The target is PTS fructose transporter subunit IIA from Gammaproteobacteria.

Target sequence: MAVNLLLVTHGRIGAEILDSARATFGGELPMLCNSVPISHDCEPDTVIAEIQRLVDALADNTELLILTDLYGATPCNITHHYAHHAKINIIAGVNLPMVIRLLNYSHASTDELINKAISGGREGILVV

Starting nanobody, numbered sequentially along the chain: QVQLVESGGGLVQAGASLRLSCAASGSINDDDVVYVGWYRQAPGKQRELVAAIWAVSGYINYADSVKGRFTISRDRAKNMVYLQMNSLKPEDTAVYYCNFRLEVGPLFWDSWGQGTQVTVSS

Folding the sequences together gives this model.
């Protein structure tokens, strides 16, 4: 079972996280990753249509893991249309440590990736 | 601390084969290994991935430029990583680095070897 990654965030947060992660992996990411930016003046239906194209393009035996930034904010609320989709899982609260840990465990099962995302995001926040 | 020592580099003619070896030593908990791999760096270029094995899934990733010619393998019992390089081209000339990525708690560490030179003459 393959897993594709989609970041749905305010502005370019998702794109910048992916760009930063790409450097850590020698210039190519080990998973198929996309980002969809939500601007202040975007039309929600346009964003939903873009996400739907990605969902419709999922290969057989492929799942989608959606990462959003703020629970209860517009990016997360738009993705709630997919909350009960059998091939889609949604995590709010994305940060760079979450994404790096996910990518470090590329090609693991969906359940393992979800566990690594949550632990990576939480454990990556430290008082130094 | 993991220490990595590469060997097997050298000067060869185009079309030849080489086998690189990477010996890992030190305190290695196999459960902490995220992936093992080979990178290379040619003069004036950025270091690039050549091949990697993802420890948990067993998935193997190759750079497009080496697919079908190079094979990565790992002997976990001996803590060795190998890169079999067939049909070598002048464009493969680079310093080749062995890499282990380890995870301990919230931390990720990349361990690198010193590199081994591969030079392919036309």

The structures and binding effects described here came from prediction, not measurement.

The first trial made the mutation Y35F in the binder's CDR1, where Tyr35 rested against target Phe25. The predicted change in binding was an increase. Phe35 kept that contact, and binder Val34 gained one with target Tyr105. Removing the hydroxyl probably suited a nonpolar neighbor while preserving the ring. The mutation was carried forward.

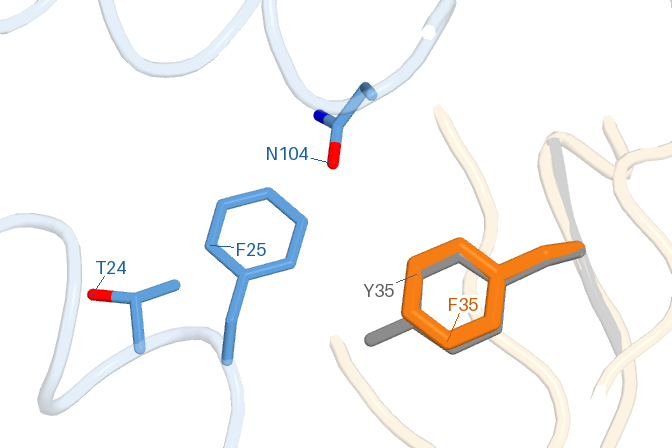
Y35F beside target Thr24, Phe25 and Asn104, with the old side chain gray, the new one orange and target residues blue. The close-ups each come from a single predicted structure, whose polar contacts are dashed; the text follows the consensus of the predictions, so the two can differ.

The second trial introduced S57Q in CDR2, where Ser57 lay against target His107. As modeled, the mutation impaired binding severely. The variant could not be placed reliably on the target, perhaps because glutamine was too long for the space. Ser57 stayed.

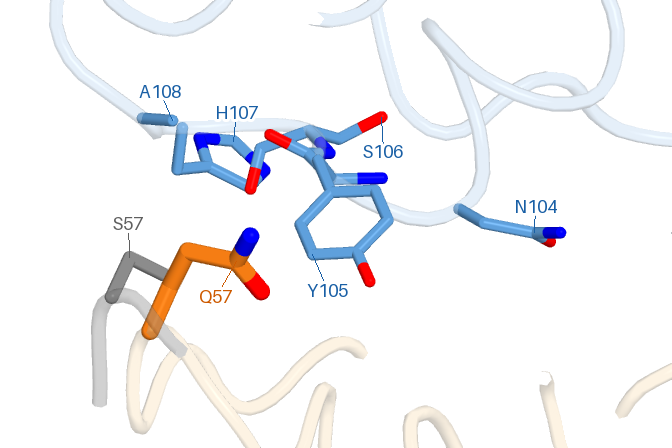
S57Q near target residues Asn104 to Ala108.

The third trial, F35P, replaced the binder ring that touched target Phe25. The bottom line was far poorer predicted binding, and the mutation was dropped. No dependable complex emerged. Proline offers no aromatic face and may also have distorted the backbone.

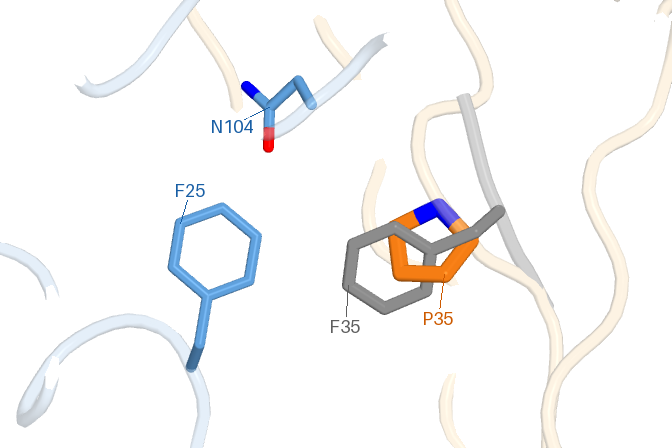
F35P, overlaid on the earlier design's pose, with target Phe25 and Asn104.

The fourth trial, S57G, removed the binder side chain that met target His107. In this variant, predicted recognition of the target was poorer. Gly57 made no lasting contact, binder Val34 lost target Tyr105, and binder Trp54 lost target Ser106. The serine, which was retained, may have steadied the loop as well as touching the histidine.

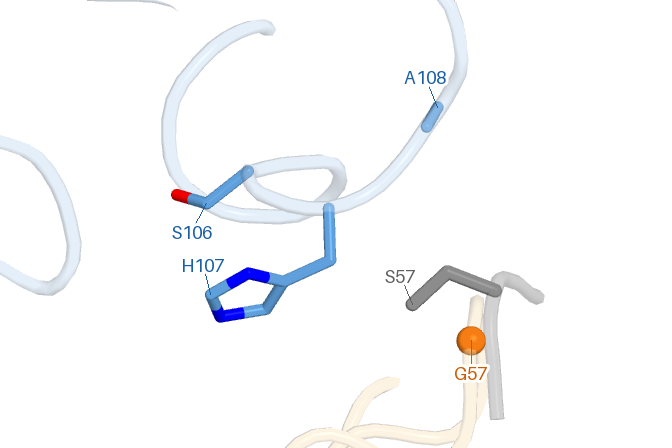
S57G near target Ser106, His107 and Ala108.

The fifth trial combined W54Y in CDR2 with R101Q in CDR3. Binder Trp54 had spanned target Phe25, Pro30, Asn104 and Ser106, while binder Arg101 had hydrogen-bonded to target Asn104 and the backbone of Thr24. Computed binding fell sharply, and both mutations were discarded. The binding mode became uncertain. A smaller ring might have covered too little surface, but neither mutation could be blamed individually.

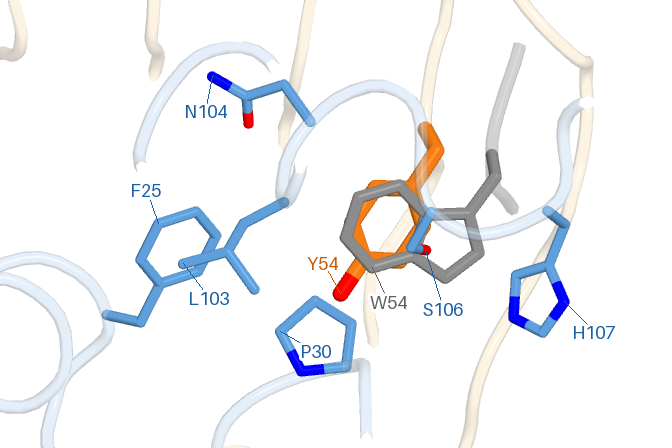
W54Y with target Phe25, Pro30, Leu103, Asn104, Ser106 and His107.

The sixth trial, S57E, placed an acid where binder Ser57 met target His107. In the model, this appeared to impair binding. Glu57 only grazed the histidine. Binder Val56 gained target His107 and Ala108, but binder Val34, Trp54 and Phe108 lost target Tyr105, Ser106 and Thr24, respectively. With glycine and both longer residues faring worse, serine's size seemed the best fit, and it remained.

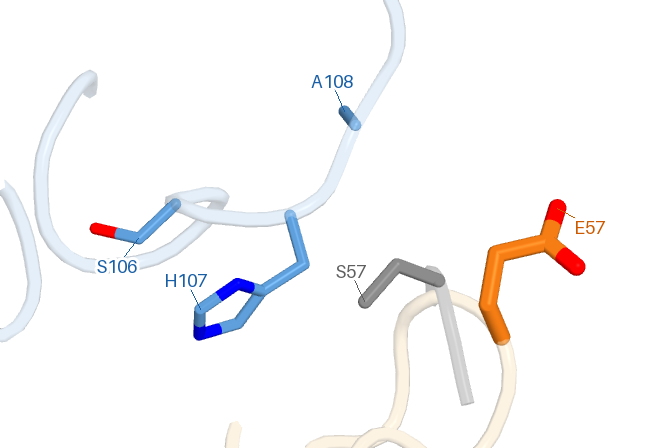
S57E beside target Ser106, His107 and Ala108.

The seventh trial, R101I, replaced the binder arginine that hydrogen-bonded to target Asn104 and the Thr24 backbone. The net prediction was improved binding. Ile101 settled against target Phe25, binder Leu49 reached target Gly26, and binder Tyr59 moved from target His107 to Pro30, although binder Val34 and Trp54 lost target Tyr105 and Ser106. Nonpolar packing around Phe25 was apparently worth more than the hydrogen bonds of a flexible, charged side chain. This became the best design so far.

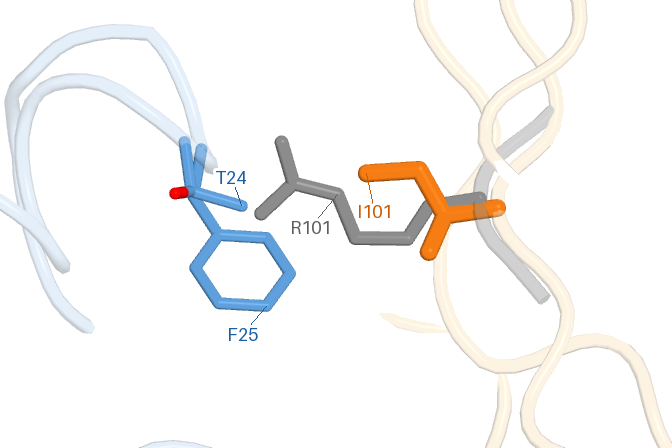
R101I with target Thr24 and Phe25, the old binder overlaid on the new pose.

The eighth trial, V56A, shortened a CDR2 residue that leaned on target Tyr105. Modeled recognition of the target was essentially unchanged. Ala56 just brushed target Asn104, while binder Val34 gained target Phe25 and binder Trp54 gained Asn104. These gains may have offset the lost contact. The best design so far kept its valine.

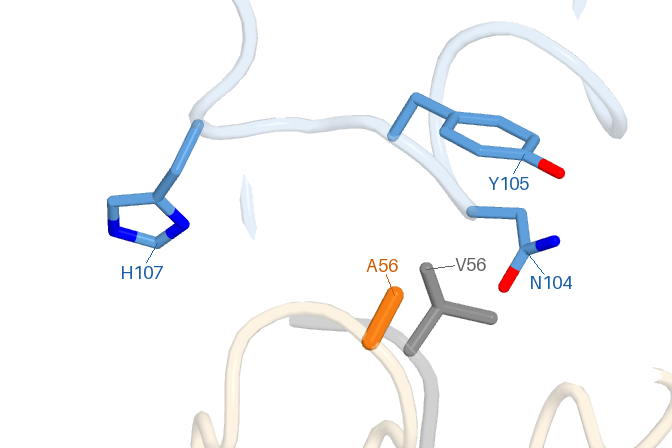
V56A near target Asn104, Tyr105 and His107.

The ninth trial paired Y59S in CDR2 with P106K in CDR3. Binder Tyr59 had covered target Pro30, and binder Pro106 had touched target Glu123 and Leu126. The predicted effect was a large decrease in binding, so neither was kept. No trustworthy arrangement was found. Losing the aromatic ring, the proline's rigidity or both could have been responsible.

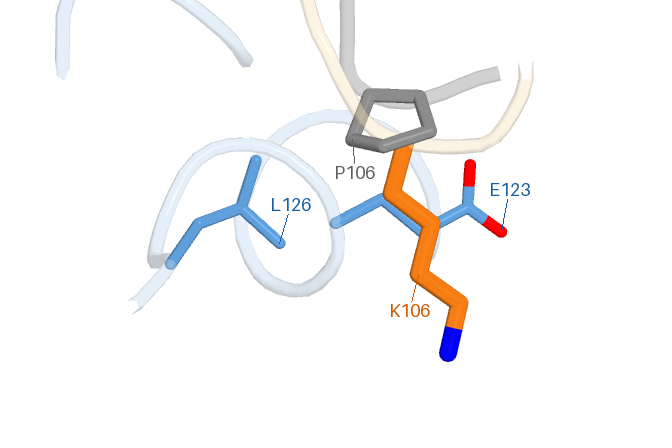
P106K with target Glu123 and Leu126.

The tenth trial made N61D in CDR2, where binder Asn61 sat against target Glu28. The modeled mutation greatly impaired binding and was rejected. The complex was too uncertain to yield contacts, but since aspartate and asparagine are nearly the same size, repulsion from Glu28 was the likely cause.

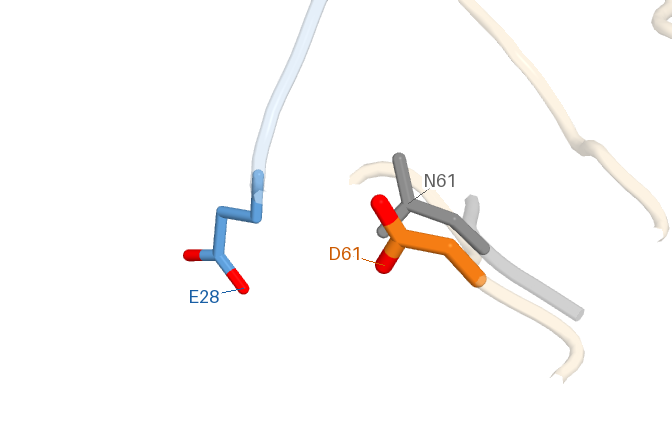
N61D beside target Glu28.

The eleventh trial, E103D, shortened the CDR3 glutamate that lay along target Arg101 and formed a salt bridge with it. Overall, predicted binding was poorer. Asp103 preserved the salt bridge but not the packing, and binder Pro106 lost target Leu126. Glutamate's extra methylene evidently contributed something beyond charge, and Glu103 stayed.

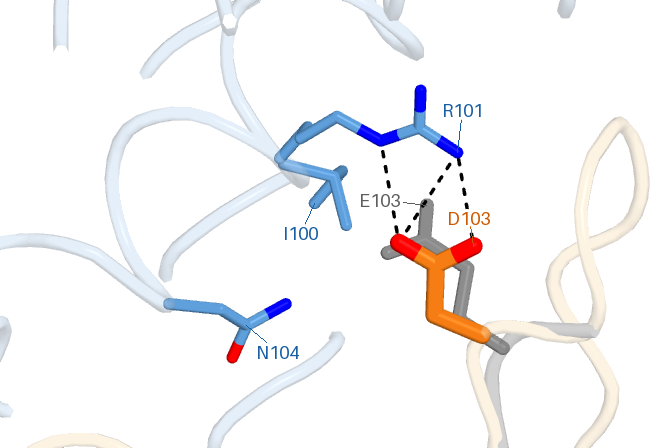
E103D with target Ile100, Arg101 and Asn104.

The twelfth trial, F35G, stripped away the binder side chain facing target Phe25. Computed recognition was far poorer in this variant, which had no well-defined position on the target and was set aside. Like the proline result, this suggested a need for an aromatic ring here.

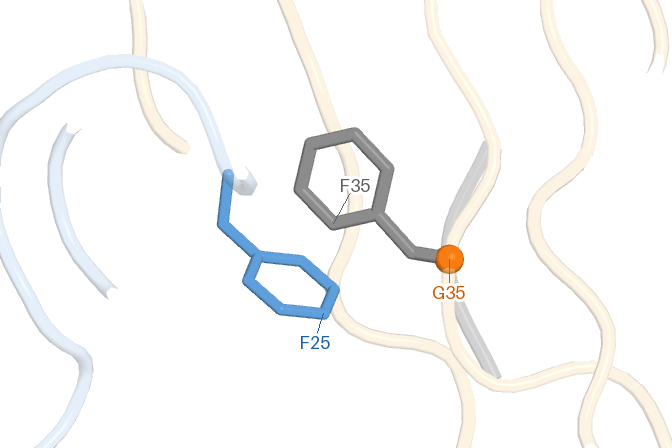
F35G beside target Phe25.

The thirteenth trial joined F35D with Y59W, changing the binder residues that touched target Phe25 and Pro30, respectively. Predicted binding dropped steeply, and the pair was discarded. The docking was unreliable. A charge in place of Phe35 was a plausible cause, given the other results at that position, but the tryptophan's effect could not be separated.

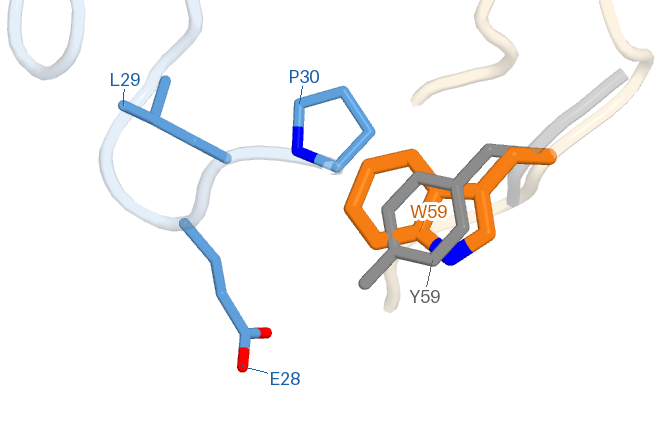
Y59W, overlaid on the earlier design's pose, with target Glu28, Leu29 and Pro30.

The fourteenth trial, Y59E, exchanged the binder ring on target Pro30 for an acid. In the model, it weakened binding. Glu59 still touched Pro30 and hydrogen-bonded to target His107, and binder Glu103 gained a hydrogen bond to target Asn104, while binder Pro106 lost target Leu126. The new bonds probably could not make up for losing the ring and adding negative charge near target Glu28. Tyr59 was retained.

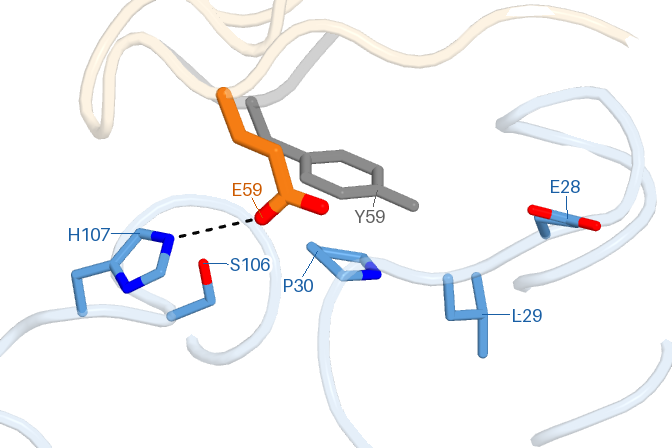
Y59E with target Glu28, Leu29, Pro30, Ser106 and His107.

The fifteenth trial, W54I, altered the binder tryptophan that by then bridged target Phe25, Pro30 and Leu103. The upshot was much poorer predicted binding, with no credible bound structure. Isoleucine, though hydrophobic, presumably could not cover the same area as the broad indole ring. Trp54 stayed.

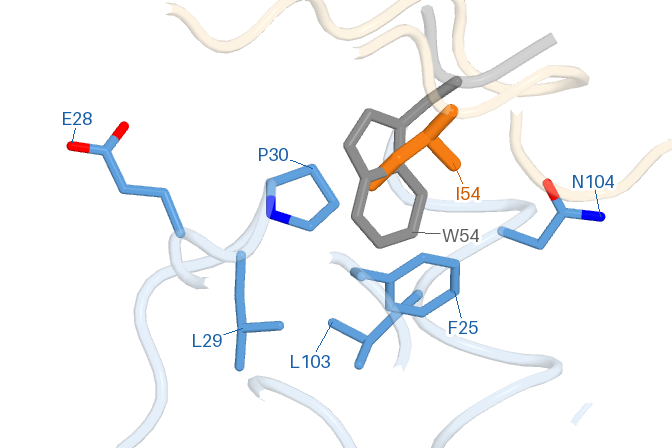
W54I with target Phe25, Pro30, Leu103, Asn104 and neighboring residues.

The sixteenth trial combined V56A with W109Y in CDR3. Binder Val56 had touched target Tyr105, whereas binder Trp109 had no consistent target contact. In this variant, predicted recognition was better. Ala56 and binder Trp54 met target Asn104, binder Val34 reached target Phe25, and binder Tyr59 hydrogen-bonded to target Glu28. Because V56A alone had been neutral, the gain pointed to W109Y or the combination. Tyr109 also stayed clear of the target, so its contacts offered no explanation. Both mutations entered the best design so far.

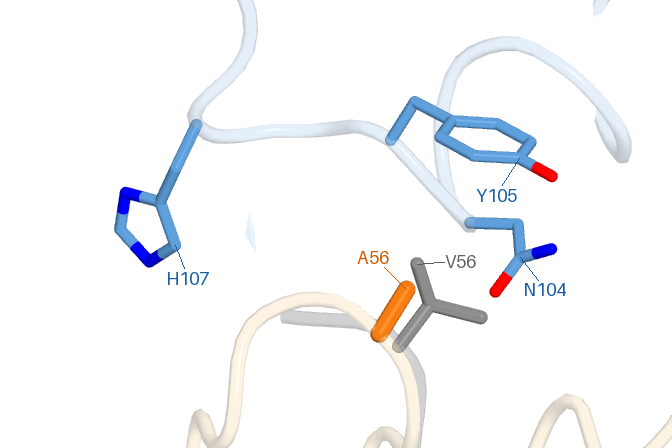
V56A with target Asn104, Tyr105 and His107.

The seventeenth trial, A56N, gave an amide to the binder position resting on target Asn104. The predicted change in binding was an increase. Asn56 kept the contact and added a hydrogen bond to Asn104, probably because its amide offered a polar partner that neither alanine nor valine could. The mutation was kept.

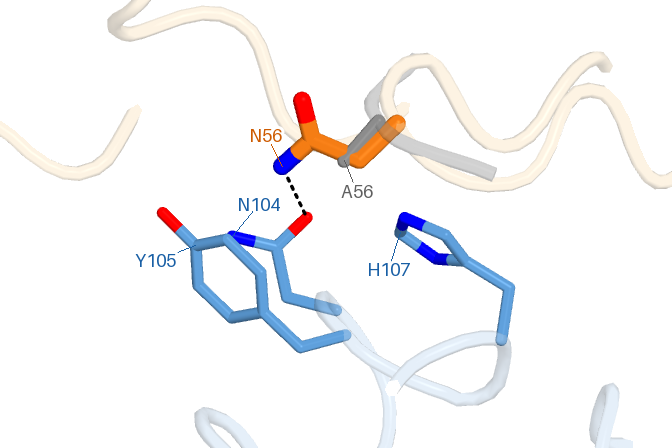
A56N beside target Asn104, Tyr105 and His107.

That design was the best overall. It differed from the start by Y35F, V56N, R101I and W109Y, and had far better predicted binding and a confidently modeled interface.

Final sequence: QVQLVESGGGLVQAGASLRLSCAASGSINDDDVVFVGWYRQAPGKQRELVAAIWANSGYINYADSVKGRFTISRDRAKNMVYLQMNSLKPEDTAVYYCNFILEVGPLFYDSWGQGTQVTVSS

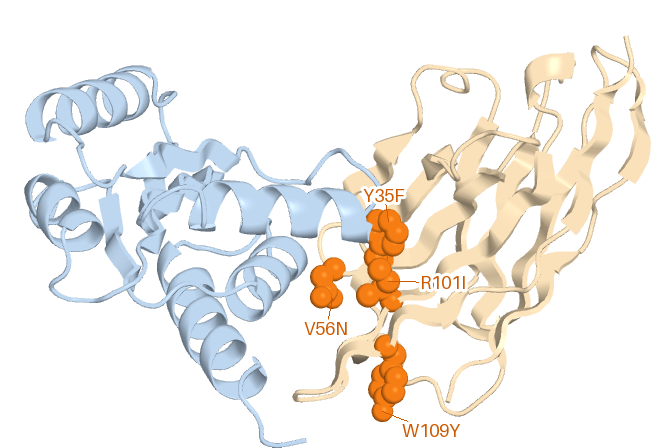
The final complex, with the target pale blue, the binder pale orange and side chains that differ from the start as orange spheres.

Taken together, the predictions favored a nonpolar cluster around target Phe25, built from binder Val34, Phe35, Trp54 and Ile101. Position 35 needed an aromatic ring, preferably without a hydroxyl, position 54 favored the broad tryptophan, and position 101 did better with isoleucine than arginine. Around this core, binder Tyr59 covered target Pro30 and hydrogen-bonded to Glu28, binder Tyr39 and Leu49 met target Gly26, binder Pro106 met target Glu123 and Leu126, and binder Phe108 met target Thr24 and Ile100.

The favored polar residues were closely matched to their partners: an amide at binder position 56 for target Asn104, a small serine at 57 for target His107, and a full-length glutamate at 103 for target Arg101. The predictions argued against removing the rings at binder positions 35 and 54, enlarging or removing the side chain at 57, and placing acids at 59 or 61, near target Glu28.